The target was a DUF559 domain-containing protein from Mesorhizobium.

Target sequence: MDEAALWDLINAGRERMNIAQRRLWDVFGIDPELWTHRSPAGDDRRVWVVALIGRSVISYNEFEYGFDRSHFVRYGEIAELGWGHDDLEVAVQHVLNEVERGDRTAPIVSEPRTGAHPVRRR

Starting binder sequence: SENEEIFEEVFEELRKRLIEVLKEMGGTPEQVEKLVERFSGRGDYARELAAKFKDPEKFRSWMLRFAEKMIARAKLYLAEELARAAQ

Computed backbone of the complex, before any changes:
Amino acid sequence: MDEAALWDLINAGRERMNIAQRRLWDVFGIDPELWTHRSPAGDDRRVWVVALIGRSVISYNEFEYGFDRSHFVRYGEIAELGWGHDDLEVAVQHVLNEVERGDRTAPIVSEPRTGAHPVRRR
Amino acid sequence: SENEEIFEEVFEELRKRLIEVLKEMGGTPEQVEKLVERFSGRGDYARELAAKFKDPEKFRSWMLRFAEKMIARAKLYLAEELARAAQ
């Protein structure tokens, strides 16, 4: 999917966020980046990443048409691709829920990207 | 193909196991149906990989791990719904 179509989805999701979701998004949201993912079949794919939260990202799954949490070990390379089909604000809410539950959301936080909040002029 | 047969076998077991597990946790029929549809998905990604995997044993291993991941995620989502209902 092209970047313009992705930005339409991001902007729509941001408009639907409540206060808590928006605060999380403002801290961890990034300008979209294409990361690499080596599929289990051995082929390389490019995956849109829109947020960076410790050792995980929020990525867009083109086969499920939605956002989900994906895990990485090395910046720019997705290790475990998420298979969710959520709108963005729902994916953000799942991150908030995981933080409250202590599951998958206790990553090593080394450098928050607070100054990299996406600028949405579209 | 052998990968397509593996896909159908594992995918059907995934749906059956999701129903069973979510009912055991106390999900209502509506909650179970919603989550089964969500976390068993359409399987489009797995079908694409079935066409690309050269080794059926590696594909089976990946499909089984995928199914376990989907069950675990469905359980977490139901647990959150049940916790909210108990407030």
């Amino acid at each position: 999917m092209d970047e313009a179509a992705l930005w339409d989805l991001i902007n729509a999701g941001r408009e639907r966020m409540n206060i808590a979701q928006r605060r999380l998004w403002d801290v961890f949201g990034i300008d979209p980046e294409l990361w690499t993912h080596r599929s289990p079949a051995g082929d390389d794919r490019r995956v849109w990443v829109v947020a960076l939260i410790g050792r995980s990202v929020i990525s867009y799954n083109e086969f499920e048409y939605g956002f989900d949490r994906s895990h990485f070990v090395r910046y720019g390379e997705i290790a475990e691709l998420g298979w969710g089909h959520d709108d963005l604000e729902v994916a953000v809410q799942h991150v908030l829920n995981e933080v409250e539950r202590g599951d998958r959301t206790a990553p090593i936080v080394s450098e928050p990207r607070t100054g990299a909040h996406p600028v949405r002029r579209r | 193909s052998e990968n397509e047969e593996i896909f159908e076998e594992v995918f059907e077991e995934l749906r059956k196991r999701l129903i069973e597990v979510l009912k055991e946790m106390g999900g209502t029929p509506e909650q179970v149906e919603k989550l089964v549809e969500r976390f068993s998905g359409r399987g489009d990604y797995a079908r694409e990989l079935a066409a690309k995997f050269k080794d059926p044993e590696k594909f089976r291993s990946w499909m089984l791990r995928f199914a376990e991941k989907m069950i675990a995620r469905a359980k977490l989502y139901l647990a959150e719904e049940l916790a909210r209902a108990a407030q």

Every structure and binding change described here came from computer prediction, not from measurement.

The first variant swapped Tyr45 to Leu in the binder's third helix, where the tyrosine had rested against target Phe63 and Trp83. With this swap, the binder's hold was predicted to loosen, and the starting design remained the incumbent. The variant could not be placed reliably on the target. A leucine may have been too small to cover two aromatic neighbours as the tyrosine ring did.

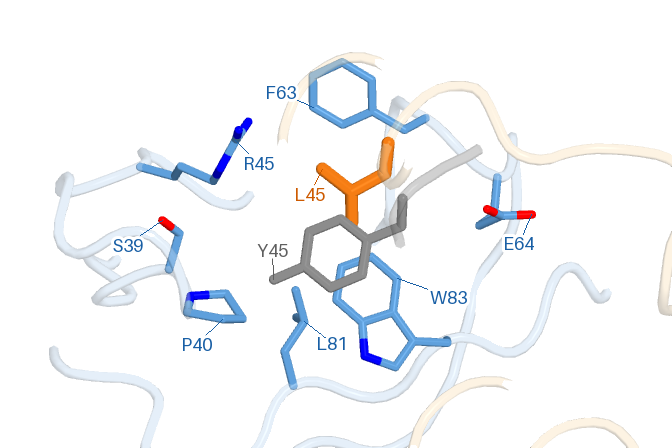
Binder Tyr45 to Leu, with the old side chain in gray, the new one in orange, and target residues including Phe63 and Trp83 in blue. Here and below, any dashes link polar atoms that lie close in one sampled model; only those that persist from model to model count as bonds in the text.

One turn along the helix came Glu48 to Val. The glutamate had formed a salt bridge with target Arg45 and leaned on target Phe63. The target was expected to be bound about as well as by the incumbent, which stayed. The variant's position was uncertain, but since valine cannot form a salt bridge, that charge pair was perhaps dispensable at this stage.

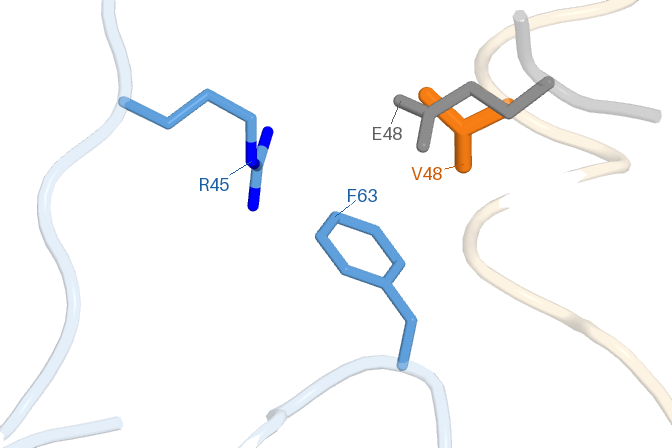
Binder Glu48 to Val, beside target Arg45 and Phe63.

In the binder's fourth helix, Met70 to Ile replaced a residue that only grazed target Trp83. The computed interface was about as good as the incumbent's, and the swap was not kept. No dependable placement emerged, though exchanging similar-sized hydrophobic residues at a marginal contact plausibly changed little.

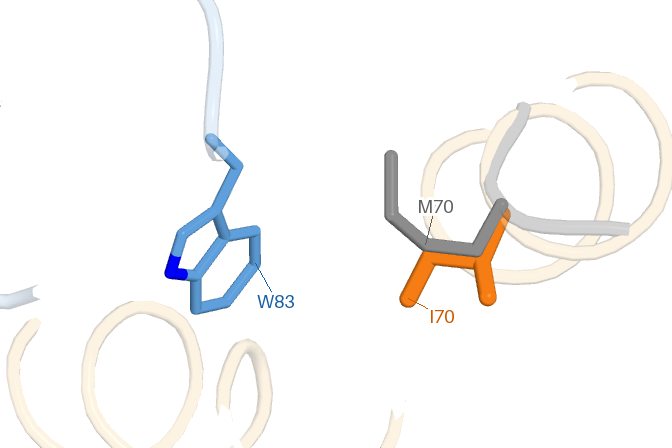
Binder Met70 to Ile, overlaid on the earlier pose near target Trp83.

Three swaps in that helix then came together: Trp62 to Arg, Arg73 to Ile and Ala83 to Tyr. Binder Trp62 had lain against target Pro40, Arg73 had paired with target Asp68, and Ala83 had made no lasting contact. Carrying all three, the binder formed a weaker predicted interaction than the incumbent, with no clear binding position. Losing either the ring against proline or the salt bridge could have hurt, but the effects could not be separated.

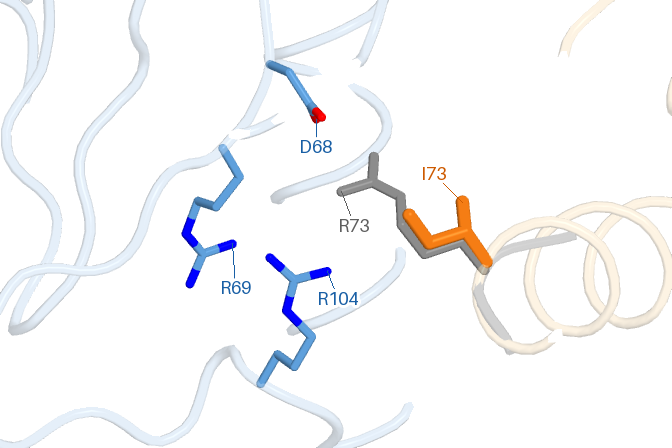
Binder Arg73 to Ile, overlaid on the earlier pose near target Asp68, Arg69 and Arg104.

Back in the third helix, Leu49 to Arg changed another side chain that sat against target Pro40. The complex was predicted to form less readily, and the swap was dropped. How the variant sat remained unresolved. A proline ring offers a nonpolar surface, which probably suited leucine better than a long, charged side chain.

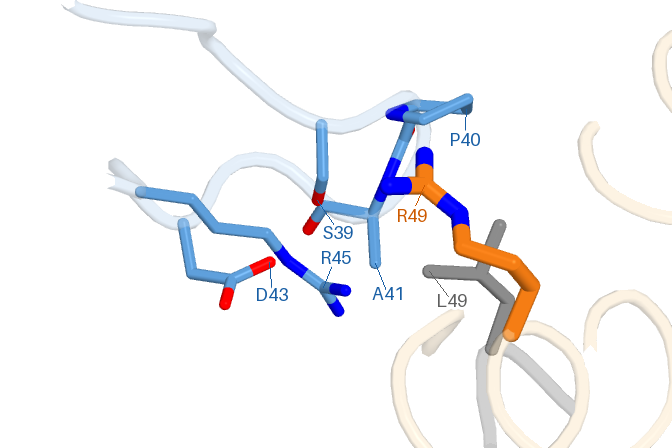
Binder Leu49 to Arg, overlaid on the earlier pose near target Pro40, Ala41 and Arg45.

Late in the binder's fourth helix, Glu80 to Asp shortened an acid that had formed a salt bridge with target Arg101. This variant won on predicted affinity and became the incumbent. The aspartate kept the bridge while also packing against target Asn97 and hydrogen bonding to it. Elsewhere, binder Tyr45 gained contacts with target Glu64 and Leu81. With one less methylene group, the carboxylate seemed better placed to engage two residues on neighbouring turns of a target helix.

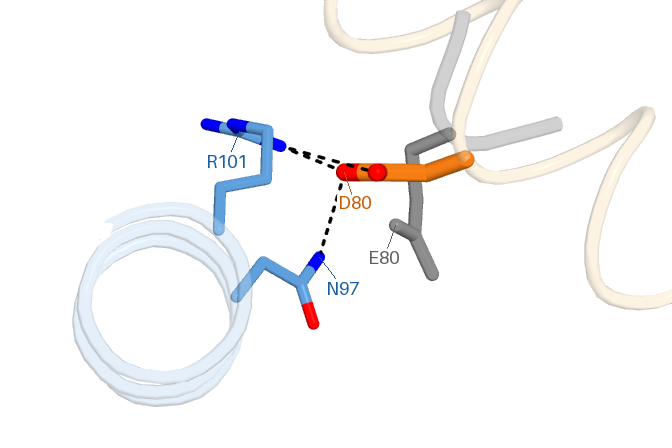
Binder Glu80 to Asp, with target Asn97 and Arg101.

Arg42 to Met fell in the loop before the binder's third helix, where the arginine had found no consistent partner. With it, the modelled hold tightened greatly, and the variant took over as incumbent. The methionine settled against target Trp83, Gly84 and His85, and binder Phe39 and Arg73 also came onto Trp83. A flexible, uncharged side chain probably helped complete a nonpolar cluster around the tryptophan, although binder Asp44 now lay close to the like charge of target Glu64.

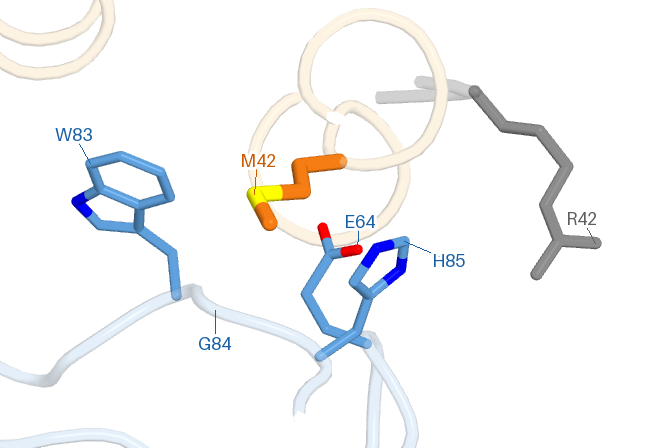
Binder Arg42 to Met, with the old binder overlaid on the new pose beside target Trp83, Gly84 and His85.

The next variant combined Gly43 to Ser, Tyr45 to Asn and Leu49 to Tyr in the third helix. Binder Gly43 had brushed target Glu64, and Leu49 had touched target Pro40. Tyr45 had packed against target Phe63, Glu64 and Leu81, with a backbone hydrogen bond to Glu64. The target was expected to be bound far worse than by the incumbent, and no trustworthy arrangement was found. Losing the Tyr45 ring was a reasonable suspect, given the earlier leucine result, but either other swap could have contributed.

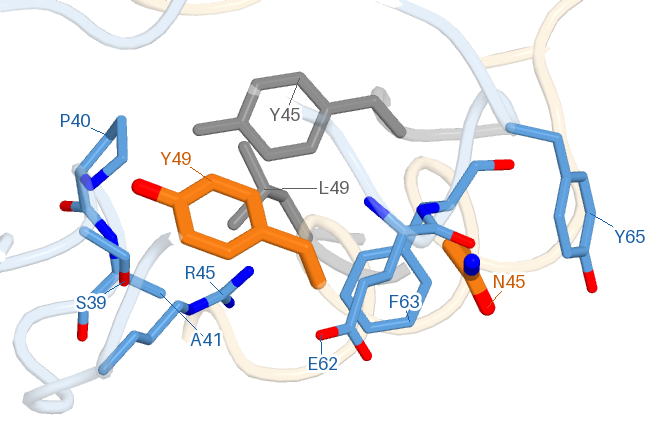
Binder Tyr45 to Asn and Leu49 to Tyr, overlaid on the earlier pose near target Pro40, Arg45 and Phe63.

Glu48 to Lys reversed the charge of the binder residue that bridged to target Arg45 and touched target Phe63. The computed interface was much poorer than the incumbent's. Lysine still reached Phe63, but the salt bridge disappeared, as did a hydrogen bond from binder Arg84 to target Asn97. Since neutral valine had been tolerated, albeit in an earlier design, repulsion from Arg45 was a likelier cause than the missing bridge alone.

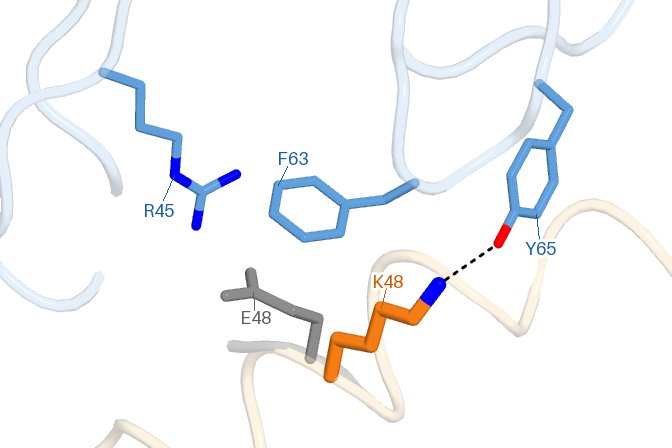
Binder Glu48 to Lys, near target Arg45, Phe63 and Tyr65.

In the fourth helix, Tyr77 to Thr replaced a binder side chain that had both packed against target His94 and hydrogen bonded to it. The predicted interaction was far weaker than the incumbent's. Threonine made no persistent contact, probably because it was too short. Binder Arg38 traded its salt bridge with target Asp86 for contacts with His85, and binder Lys52 met target Asp43. Binder Phe39 and Met42 lost target Trp83 and Gly84 respectively, suggesting that the disturbance had spread.

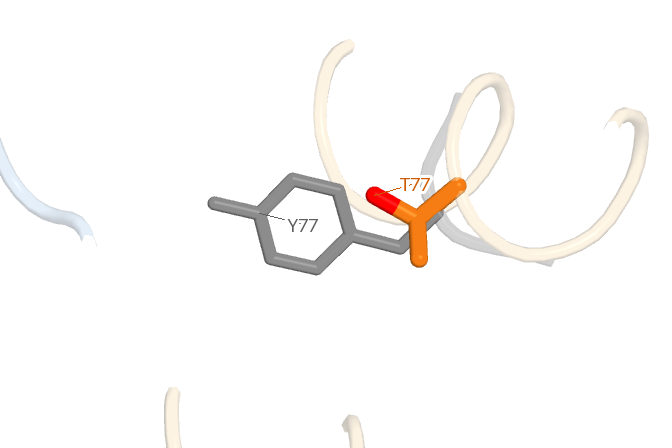
Binder Tyr77 to Thr, with the old binder overlaid on the new pose and no target residue near enough to draw.

Two turns earlier, Lys69 to His altered the binder's salt-bridge partner for target Glu80. The complex was expected to form far less readily, and its geometry was left in doubt. Histidine is shorter than lysine and mostly uncharged at neutral pH, so it probably could not sustain the pairing.

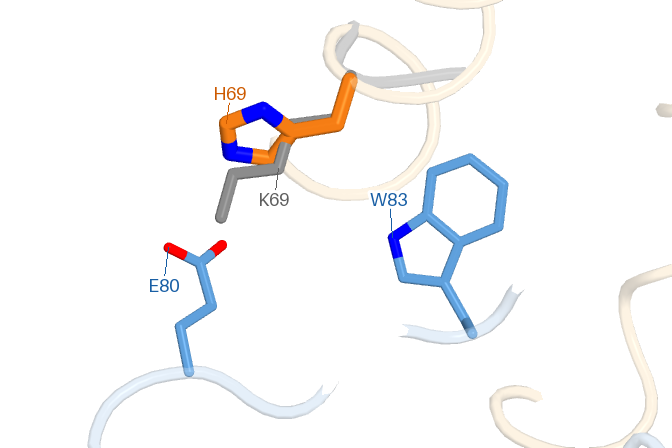
Binder Lys69 to His, overlaid on the earlier pose near target Glu80 and Trp83.

Tyr77 to Ala returned to the binder residue that contacted target His94. Against the incumbent, this variant lost heavily on predicted affinity. Alanine kept no regular contact, and binder Phe39 again left target Trp83. Binder Met42 gave up target Gly84 and His85 for a backbone hydrogen bond with Glu64, while binder Tyr45 met target Arg45. Two short replacements had now behaved alike, suggesting that reaching His94 helped keep the binder seated.

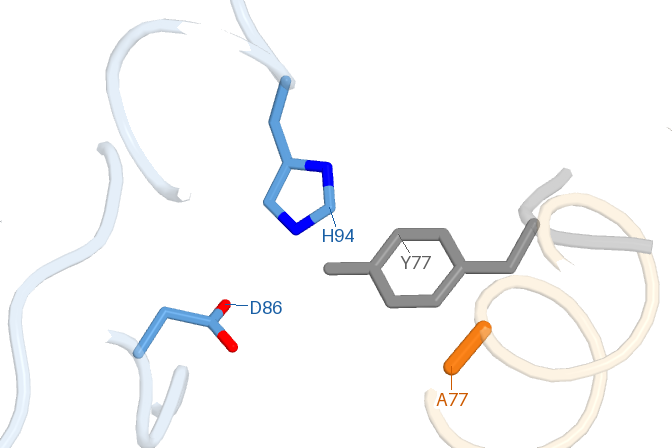
Binder Tyr77 to Ala, with target Asp86 and His94.

Glu48 to Pro, Phe66 to His and Arg73 to Gln were then made together. Binder Glu48 had engaged target Arg45 and Phe63, Phe66 had rested on target Trp83, and Arg73 had contacted both Trp83 and target Asp68. With these swaps, the predicted hold loosened sharply, and the variant had no well-defined placement. Proline can disrupt a helix, histidine is more polar than phenylalanine, and glutamine lacks arginine's charge, so there were three plausible causes and no way to choose among them.

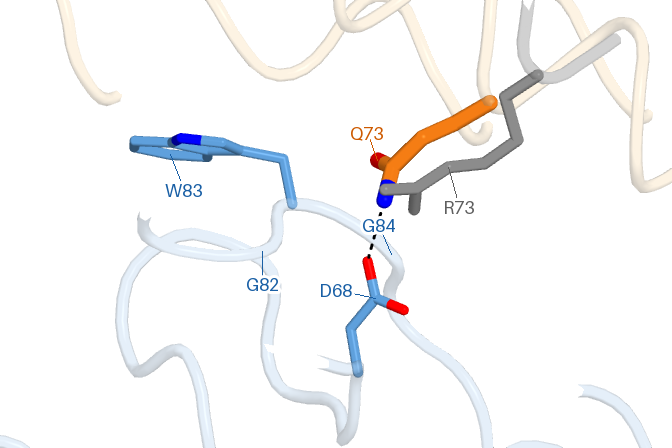
Binder Arg73 to Gln, near target Asp68, Trp83 and Gly84.

Near the start of the binder's third helix came Asp44 to Asn. The aspartate had made a backbone hydrogen bond with target Glu64, with the two negative charges close together. The target was expected to be bound better after the swap, making this the new incumbent. Asparagine kept that bond, packed against target Phe63 and added a hydrogen bond to its backbone, although binder Arg84 lost its bond to target Asn97. The amide probably helped by removing repulsion and supplying a hydrogen-bond donor in nearly the same shape.

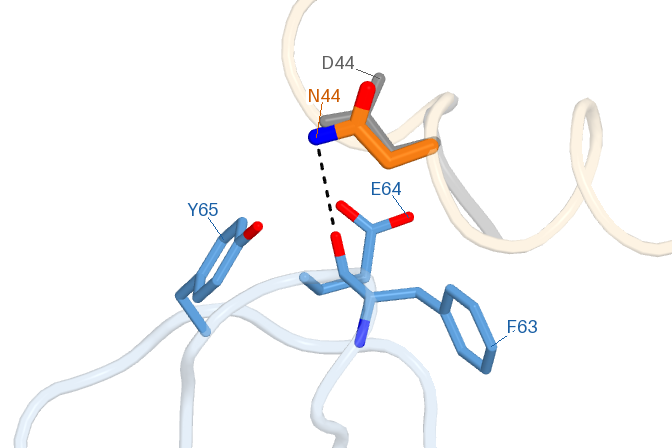
Binder Asp44 to Asn, beside target Phe63, Glu64 and Tyr65.

Phe66 to Trp enlarged a ring in the binder's fourth helix that lay against target Trp83. The modelled interface was poorer than the incumbent's, and phenylalanine stayed. The new ring still touched Trp83 and binder Arg38 gained contact with target His85, but binder Phe39 lost its place on Trp83. The extra bulk may have crowded a surface shared by several side chains.

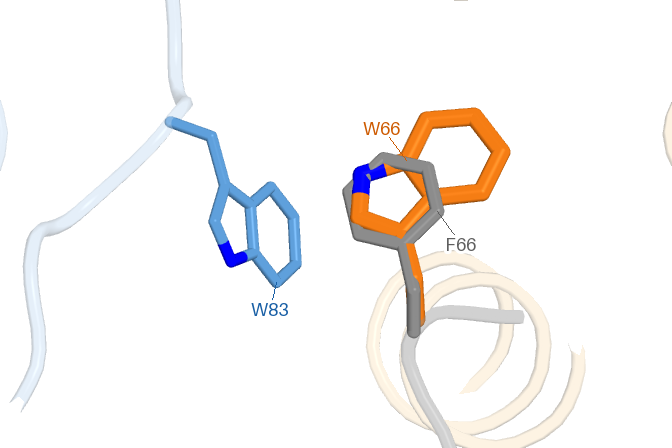
Binder Phe66 to Trp, against target Trp83.

Another variant joined Glu48 to Asp, Arg65 to Lys and Tyr77 to Glu. Binder Glu48 had contacted target Arg45 and Phe63, Arg65 had lacked a regular partner, and Tyr77 had packed and hydrogen bonded with target His94. Carrying these swaps, the binder formed a stronger predicted interaction and replaced the incumbent. Asp48 preserved both the salt bridge and the packing, Lys65 remained unengaged, and Glu77 packed against His94 without the hydrogen bond. These contacts did not explain the gain, and no single swap could be credited. They did suggest that position 77 needed reach more than an aromatic ring.

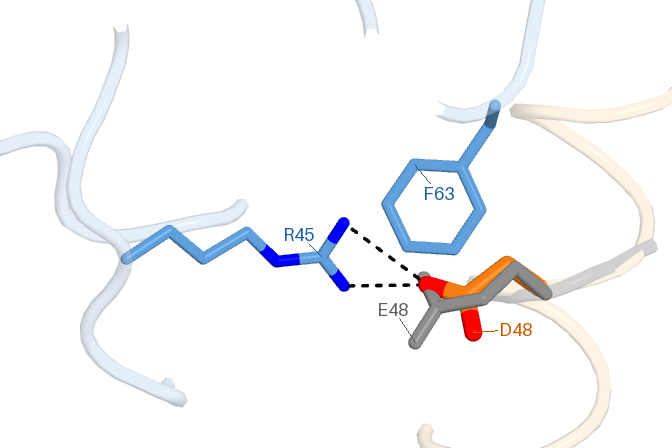
Binder Glu48 to Asp, beside target Arg45 and Phe63.

That variant was the best overall, with a confidently modelled interface and far better predicted binding than the starting design. It carried Arg42 to Met, Asp44 to Asn, Glu48 to Asp, Arg65 to Lys, Tyr77 to Glu and Glu80 to Asp.

Final binder sequence: SENEEIFEEVFEELRKRLIEVLKEMGGTPEQVEKLVERFSGMGNYARDLAAKFKDPEKFRSWMLKFAEKMIARAKLELADELARAAQ

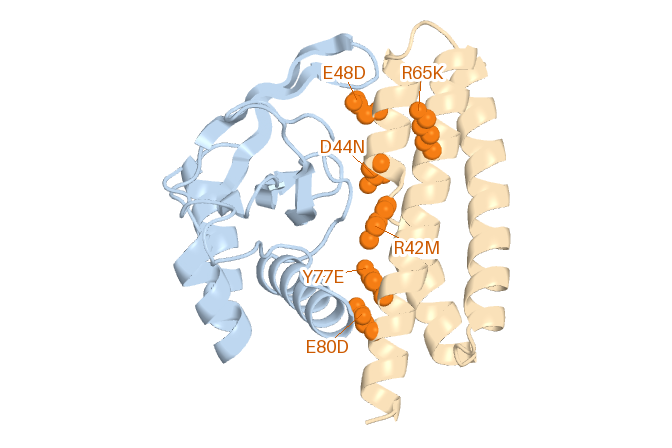
The final complex, with the target in pale blue, the binder in pale orange and side chains that differ from the start as orange spheres.

The predictions favored a closely fitted cluster around target Trp83, made from binder Phe39, Met42, Phe66, Met70 and Arg73, with methionine at 42 bringing the largest gain. They also favored binder Tyr45 against target Phe63 and Leu81, and neutral Asn44 beside target Glu64. Target Pro40 stayed covered by nonpolar binder Leu49, Phe53 and Trp62, while target His94 appeared to need a side chain at binder position 77 long enough to touch it.

Around this packing, the preferred design matched charges: binder Asp48 with target Arg45, binder Asp80 with target Arg101 (and a hydrogen bond to Asn97), and binder Arg38, Lys69 and Arg73 with target Asp86, Glu80 and Asp68 respectively. On the binder, the predictions argued against an acid at 44, a positive charge at 48 or 49, smaller side chains at 45, very short ones at 77, histidine at 69 and a ring bulkier than phenylalanine at 66.